The target is a DUF3088 domain-containing protein from an unclassified Brevundimonas.

Target sequence: MTDRLFLLNPGWTDEQGGPWYCPAGAVLEGVLAFYPDLKTQLDITRLDHPRPRLPVVELVGEAHQSCPILVLDETFDWPEARTSETTGKRFLQDQAIIPYLAARYGIGLPHP

Starting sequence of the 64-residue minibinder: RSDAEKYLEYLMSRIEAALRAGDRREAEKLANEFLEFLDENYRDRDISGRIYRRFYERVMRAMQ

A model of the two together, with the target as the first chain:
Amino acid sequence: MTDRLFLLNPGWTDEQGGPWYCPAGAVLEGVLAFYPDLKTQLDITRLDHPRPRLPVVELVGEAHQSCPILVLDETFDWPEARTSETTGKRFLQDQAIIPYLAARYGIGLPHP
Amino acid sequence: RSDAEKYLEYLMSRIEAALRAGDRREAEKLANEFLEFLDENYRDRDISGRIYRRFYERVMRAMQ
């Protein structure tokens, strides 16, 4: 069992232009670059921007497709994690992922 | 139309279909997921406050 991180591939376009990237996702990509051991400790999947983001939907339901998202293996106690009302799986999104990674894997924290 | 707005229309169509079929329990389940999706995308700034209010009012009206 492994914590599963989902990130968005950059480069999508829409009516406002582009190409875009996800700012919160870029933070997590930077963390992976700073702490490359995470790449072997996490199950990392990169998805294209359009909904449905099917691997995420299967794990945490339709309501919680926003990436970055970390779906927990639940072997490390983290009371702050949210619980999917449709699947019961525990997960974290965006900046909430960082304190978990620091506590479990020992990475650094963003400077205040 | 953003990707999030297109998906909101899709989810709304599923609610409306459940209501047309008389499946109130399914419609309520879908509406709860719709509202959570709406909140999450507003929090993440993927939709504006104007779009949020439009879809919120629409689902509440449908579920009356």
């Amino acid at each position: 069992m492994t914590d599963r991180l989902f990130l968005l591939n950059p480069g999508w376009t829409d009516e406002q232009g582009g190409p875009w990237y996800c700012p919160a996702g870029a933070v997590l990509e930077g963390v992976l670059a700073f702490y490359p051991d995470l790449k072997t400790q996490l199950d990392i999947t990169r998805l294209d921007h359009p909904r449905p983001r099917l691997p995420v939907v299967e794990l945490v339901g339709e309501a919680h497709q926003s990436c970055p998202i970390l779906v927990l293996d639940e072997t490390f106690d983290w009371p702050e994690a949210r619980t999917s009302e449709t699947t019961g799986k525990r997960f974290l999104q965006d900046q909430a992922i960082i304190p978990y990674l620091a506590a479990r894997y020992g990475i650094g924290l963003p400077h205040p | 139309r953003s990707d999030a707005e297109k998906y909101l229309e899709y989810l709304m169509s599923r609610i409306e279909a459940a209501l047309r079929a008389g499946d109130r329990r399914e419609a309520e389940k879908l509406a709860n997921e719709f509202l959570e999706f709406l909140d999450e995308n507003y929090r993440d700034r993927d939709i504006s406050g104007r779009i949020y209010r439009r879809f919120y009012e629409r689902v509440m009206r449908a579920m009356q």

All structures and changes in binding described here are computed predictions, not measurements.

The first variant is Tyr7Gln/Asn41Tyr. Tyr7, in the binder's first helix, lies against target Arg51 and Pro52 and hydrogen-bonds to target Glu62, while Asn41, in the second helix, hydrogen-bonds to the same arginine. Grafting both mutations onto the parent sequence, the best design so far, greatly loosens its predicted grip on the target. No reliable bound structure emerges. Lost aromatic packing at position 7 and crowding at position 41 are both plausible causes.

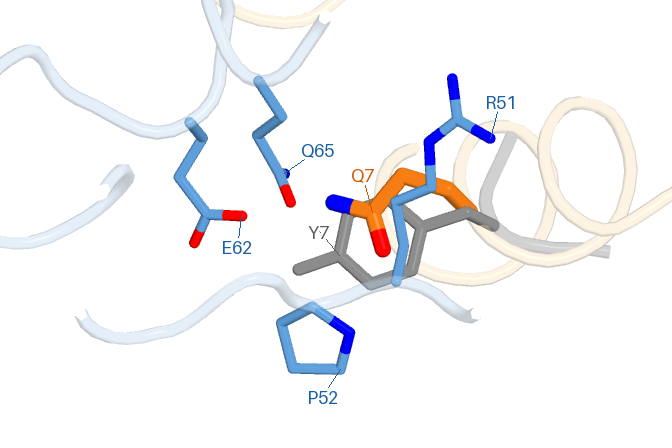
Tyr7Gln is overlaid on the parent's pose near target Arg51, Pro52 and Glu62, with the old side chain gray, the new one orange and target residues blue. Throughout, dashed lines are the polar contacts of just the one model drawn; only those that persist from model to model count as bonds in the text.

Asp46Glu lengthens a binder loop residue that forms a salt bridge with target Arg51. In this variant, the modelled bond with the target is much weaker than in the parent sequence, and the binder's placement is uncertain. Since the charge is preserved, the difficulty may lie in fitting an extra methylene group among the neighbours it has in this parent.

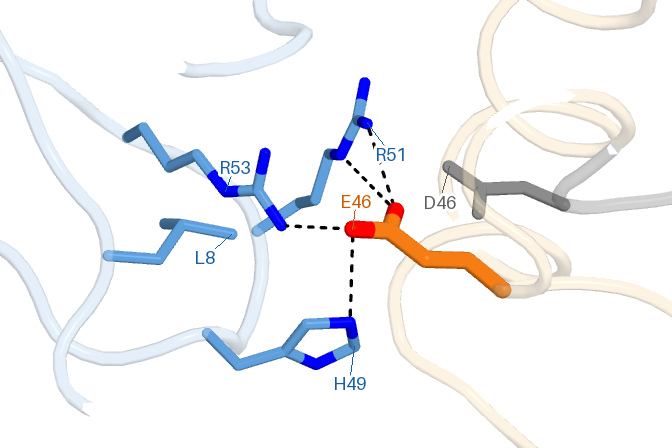
Asp46Glu is shown with target His49, Arg51 and Arg53.

Glu33Arg/Glu36Asn replaces two acidic residues in the binder's second helix. Glu33 rests against target Glu62 and Thr86, while Glu36 contacts target Ala63 and His64 and pairs with target Arg82. If the binder undergoes both mutations, its complex is expected to form far less readily. The new contacts cannot be assigned with confidence. Asparagine gives up the charge needed for a salt bridge and arginine adds bulk, so either could contribute.

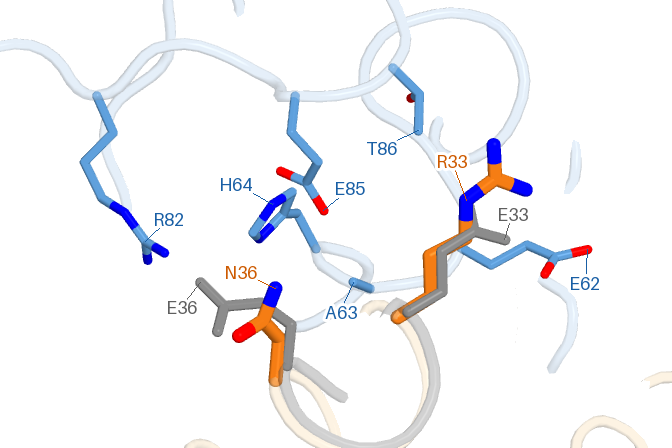
Glu33Arg/Glu36Asn is shown with target Glu62, Ala63, His64, Arg82 and Thr86.

Arg1Ala/Glu40Ile alters the binder's N-terminus and second helix. Arg1 makes a backbone hydrogen bond to target Glu15. Glu40 sits against target His64 and Ser66, hydrogen-bonding to both, to Gln93, and to the target backbone at Gln65 and Ser66. Of the two, parent and variant, the better predicted binder is the parent by a wide margin. The variant has no dependable pose. Isoleucine cannot reproduce the glutamate's hydrogen bonds, although a cost from Arg1Ala is not excluded.

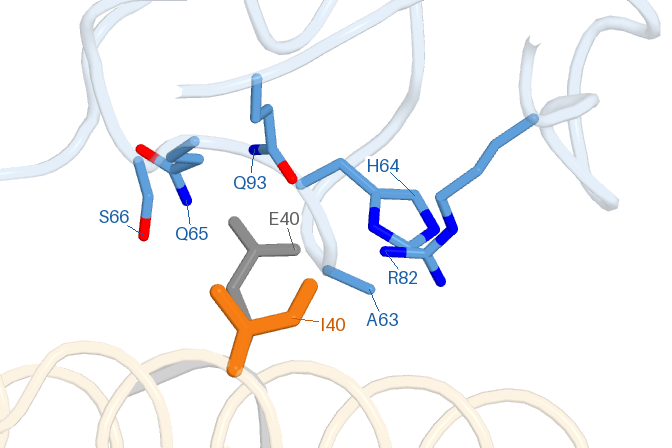
Glu40Ile is overlaid on the parent's pose beside target His64, Gln65, Ser66 and Gln93.

Glu40Ala/Asp46Gln shortens the glutamate that engages the target's His64 to Ser66 loop and neutralizes the aspartate paired with target Arg51. Predicted affinity after these mutations is sharply reduced, and the geometry of the complex is unresolved. Each mutation removes an interacting carboxylate, so the loss cannot be assigned to either alone.

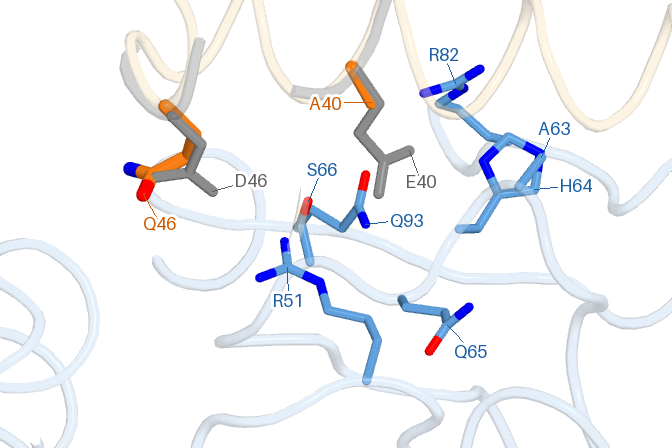
Glu40Ala/Asp46Gln is overlaid on the parent's pose with target Arg51, His64, Ser66 and Gln93.

Glu40Leu changes only the glutamate that bonds to that target loop and to target Gln93. Swapped into the parent sequence, it severely impairs computed binding and leaves no trustworthy pose. Here the effect belongs to position 40. Leucine is broadly similar to glutamate in size, but its side chain accepts no hydrogen bonds, which suggests that this site needs a polar partner and that filling the space is insufficient.

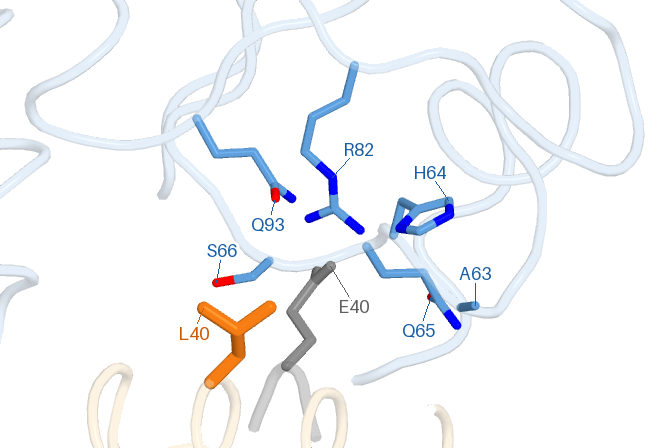
Glu40Leu is shown with target His64, Gln65, Ser66 and Gln93.

Asp3Ser lies near the start of the binder's first helix. Asp3 touches target His49 and Pro50 and holds target Arg51 through both a salt bridge and a hydrogen bond to its backbone. Grafting serine into this position loosens the predicted grip, though less drastically than the preceding mutations. The binder cannot be placed with confidence, but this parent plausibly depends on the charge pairing that serine gives up.

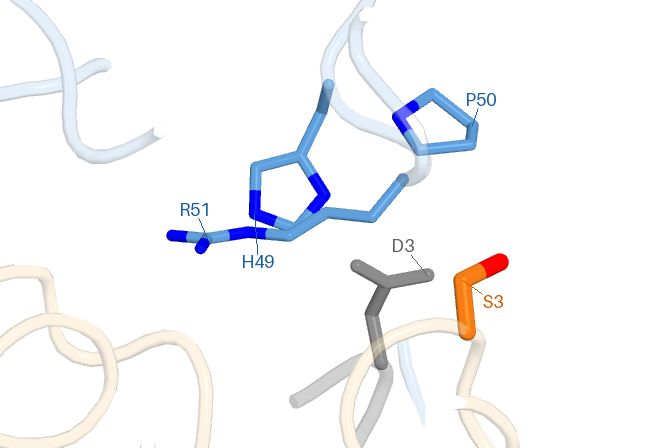
Asp3Ser is shown with target His49, Pro50 and Arg51.

Phe37Trp/Asn41Glu changes the binder's second helix, where Phe37 rests on target Ala63 and Asn41 hydrogen-bonds to target Arg51. In this variant, the association is predicted to be far weaker than in the parent sequence, and no clear binding mode emerges. A glutamate near an arginine might seem favorable, but both replacements are larger than the originals, and either may fit poorly.

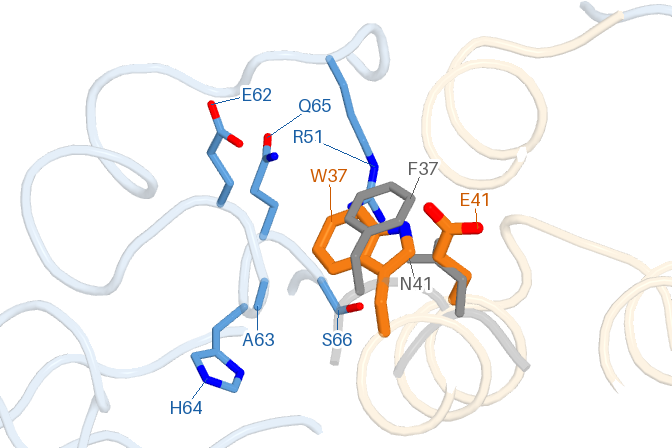
Phe37Trp/Asn41Glu is shown with target Arg51, Ala63 and Ser66.

Glu33Thr places a short, neutral side chain in the second helix, where the binder's glutamate lies against target Glu62 and Thr86. With this mutation, the complex is expected to form much more readily. Thr33 contacts target Glu62 and Ala63, and binder Asp3 gains packing against target Arg51. The likely explanation is that threonine removes repulsion between neighbouring carboxylates while remaining compact enough to fit against the target loop. The Glu33Thr variant becomes the parent sequence.

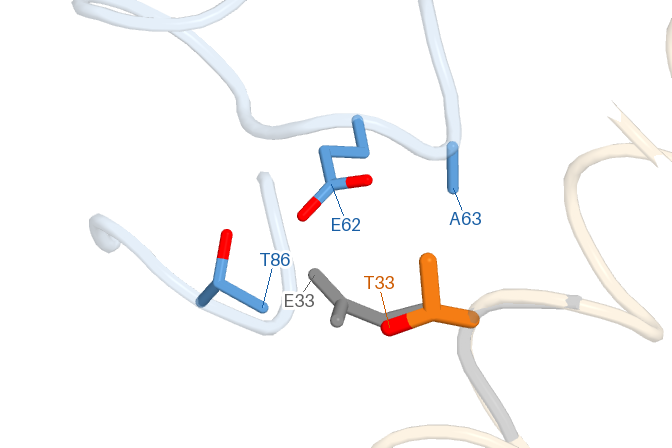
Glu33Thr is shown with target Glu62, Ala63 and Thr86.

Tyr7Trp/Asp44Asn enlarges the binder ring that meets target Arg51, Pro52 and Glu62, and neutralizes a second-helix aspartate close to target Asp94. Between the new parent and this variant, the prediction strongly favors the parent. Trp7 still lies against Arg51 and Pro52 but lacks the hydrogen bond to Glu62, while Asn44 hydrogen-bonds to target Ser66. Because the change at position 44 looks chemically benign, suspicion falls on the larger ring and missing hydroxyl at position 7, though the pair does not isolate them.

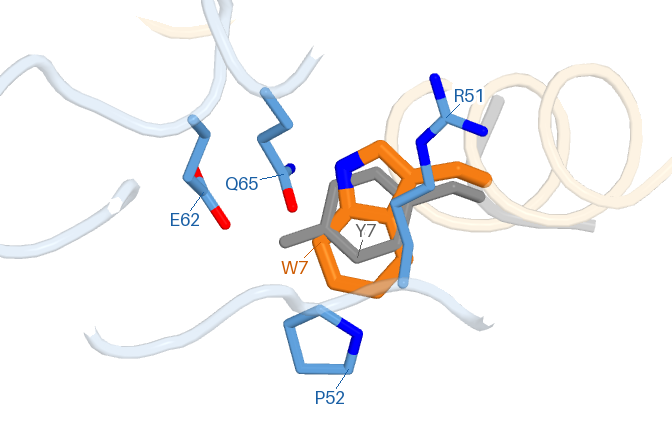
Tyr7Trp is shown with target Arg51, Pro52 and Glu62.

Asp3Tyr/Arg43Glu replaces the first-helix aspartate paired with target Arg51 and reverses the charge of a second-helix arginine near target Arg82. Computed affinity after these mutations is greatly reduced, and the bound arrangement is uncertain. Any relief of repulsion near Arg82 may be outweighed by a bulky, uncharged ring at position 3, but the separate effects are unknown.

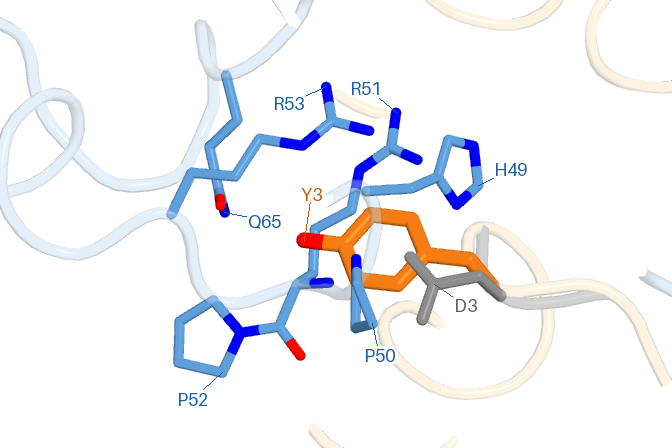
Asp3Tyr is overlaid on the parent's pose near target His49, Pro50 and Arg51.

Asn41Val removes the second-helix amide that hydrogen-bonds to target Arg51. Introduced into the parent sequence, it leaves predicted binding about the same. Val41 only grazes the arginine. Binder Glu40 gains contact with target Gln65 but loses its hydrogen bond to His64, and binder Asp3 and Phe37 lose packing against target Arg51 and Ala63, respectively. The contacts do not readily explain the even result, but the amide appears dispensable. The parent is retained.

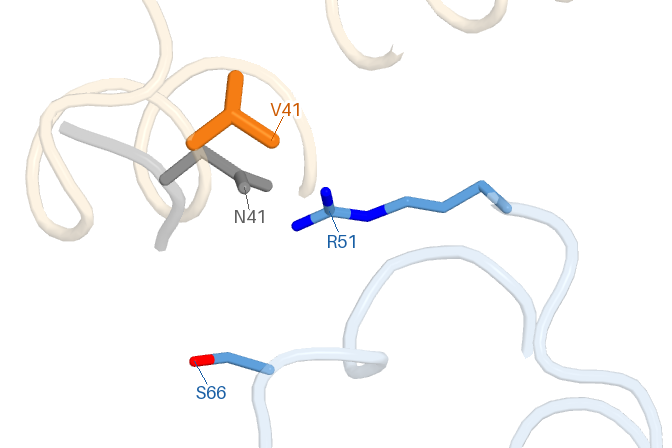
Asn41Val is shown with target Arg51 and Ser66.

Leu11Met/Arg14Lys makes two conservative changes in the binder's first helix, where Leu11 brushes target Glu62 and Arg14 forms a salt bridge with it. Grafting the pair onto the parent sequence loosens its modelled grip. Met11 remains peripheral and Lys14 keeps the salt bridge, so the contacts offer no clear reason for the decline.

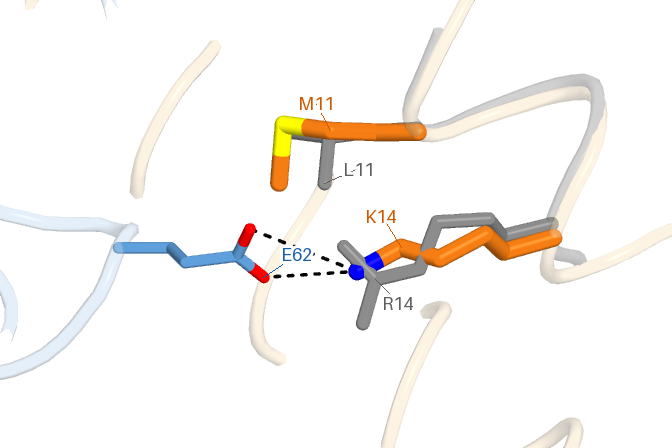
Leu11Met/Arg14Lys is shown with target Glu62.

Asp3Ser now enters the parent carrying Thr33, in which binder Asp3 lies against target His49, Pro50 and Arg51 and pairs with the arginine. In this variant, the predicted bond with the target is about as strong as in the parent, which is retained. Ser3 keeps contact with Pro50 and Arg51, including the backbone hydrogen bond. Binder Tyr7 gains packing against target Glu62, binder Asp46 hydrogen-bonds to target His49, and binder Arg43 is no longer close to target Arg82. Against this, the binder loses its Phe37 contact with target Ala63 and its Glu40 hydrogen bond to target Ser66. Since the same mutation is harmful in the starting sequence, Thr33 seems to make the interface less dependent on this salt bridge.

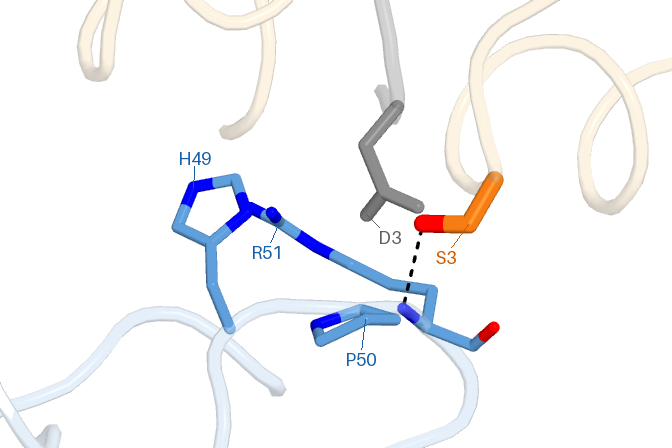
Asp3Ser is shown beside target His49, Pro50 and Arg51.

Tyr7Glu puts an acid in place of the binder ring that covers target Arg51 and Pro52 and hydrogen-bonds to target Glu62. If the binder undergoes this mutation, its complex is predicted to form far less readily, with no well-defined pose. Glutamate could attract Arg51, but it probably sacrifices the ring's broad packing surface and may repel Glu62.

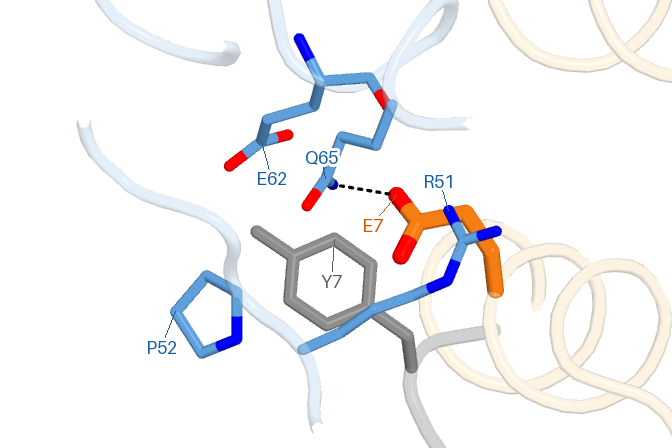
Tyr7Glu is shown with target Arg51, Pro52 and Glu62.

Asn41Val/Asp46Glu changes two binder residues that meet target Arg51, the first by a hydrogen bond and the second by a salt bridge. Of parent and variant, the better predicted binder is the variant. Glu46 keeps the salt bridge and Val41 makes only slight contact with the arginine, while binder Glu40 loses its hydrogen bonds to the side chains of target His64 and Ser66.

Asn41Val alone is neutral in this parent, so the gain comes with adding Glu46 alongside it. Yet Asp46Glu is strongly unfavorable in the starting sequence. Valine may free an approach to Arg51 for the longer acid, although Thr33 could also account for the difference. Both mutations are carried forward into the parent sequence.

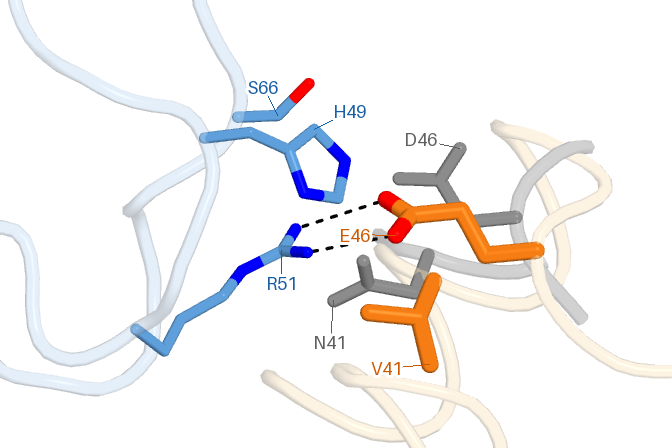
Asn41Val/Asp46Glu is shown with target His49, Arg51 and Ser66.

Tyr7Leu substitutes an aliphatic side chain for the binder tyrosine that contacts target Arg51, Pro52 and Glu62. Expected affinity after this mutation is much reduced, and no reliable pose is found. Hydrophobicity alone appears insufficient. Together with the other replacements at position 7, this suggests a need for both a flat ring and a well-placed hydroxyl.

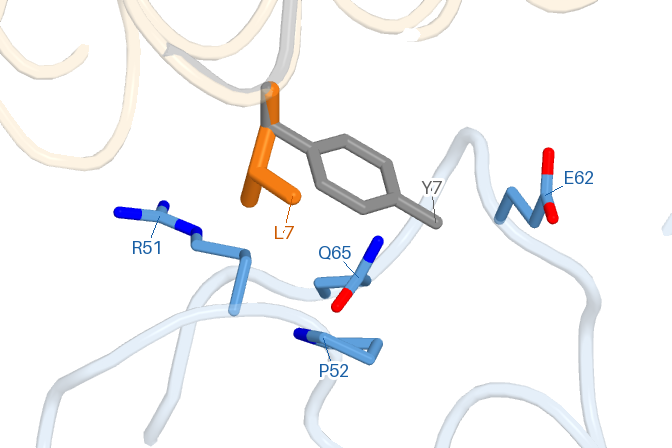
Tyr7Leu is overlaid on the parent's pose with target Arg51, Pro52 and Glu62.

Val41Met lengthens the second-helix residue that scarcely reaches target Arg51. Swapped into the parent sequence, it greatly impairs predicted binding. Met41 now rests against the arginine, while binder Asp3 loses its packing there. That loss also occurs with the neutral Asn41Val mutation, so it is unlikely to be the whole explanation. Methionine may crowd an arginine that several binder residues share.

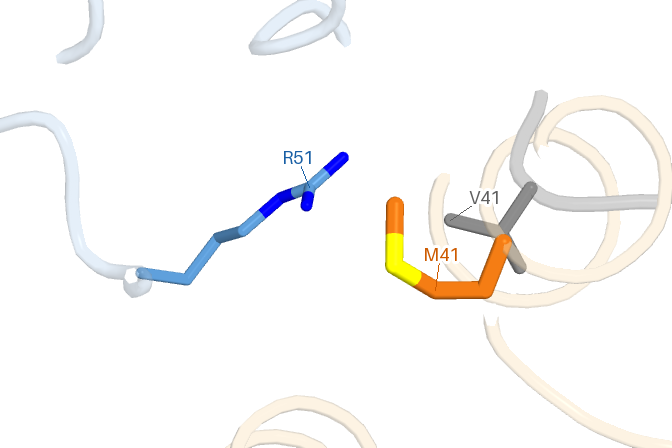
Val41Met is shown with target Arg51.

The best design in the series is Glu33Thr/Asn41Val/Asp46Glu, which has a confidently modelled interface and is predicted to bind far better than the starting sequence.

Final sequence: RSDAEKYLEYLMSRIEAALRAGDRREAEKLANTFLEFLDEVYRDREISGRIYRRFYERVMRAMQ

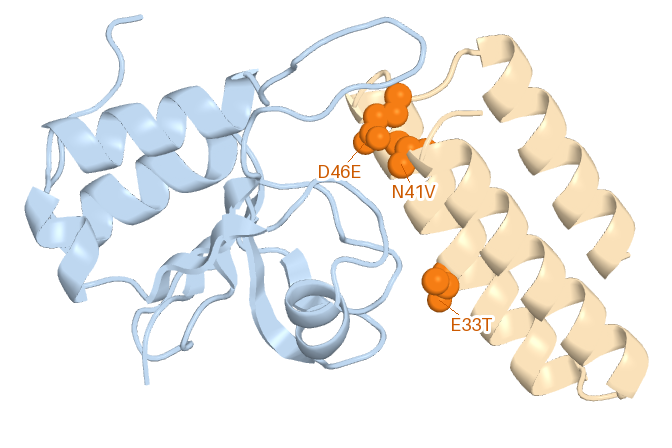
The whole final complex is shown with the target pale blue, the binder pale orange and the side chains of binder Thr33, Val41 and Glu46 as orange spheres.

The predictions favor a binder that engages two loop segments of this target, His49 to Pro52 and Glu62 to Ser66. In the first, target Arg51 pairs with acidic residues at binder positions 3 and 46. Serine is tolerated at position 3 in a Thr33 binder, and glutamate is preferred at position 46 in the company of Thr33 and Val41. Binder Tyr7 spans the two segments, with its ring against target Arg51 and Pro52 and its hydroxyl at target Glu62. Along the second segment, the favored binder has a small, neutral threonine at position 33 and a glutamate at position 40 that bonds to the target backbone and Gln93. It also retains Arg14, Glu36 and Phe37 opposite target Glu62, Arg82 and Ala63, respectively, although the evidence for these comes only from paired mutations.

The predictions argue against replacing binder Tyr7, putting a nonpolar residue at position 40, placing an acid at position 33 beside target Glu62, or extending position 41 to a long side chain such as methionine. Around target Arg51, they favor choosing side chains in combination, because the same mutation can fare differently from one parent sequence to another.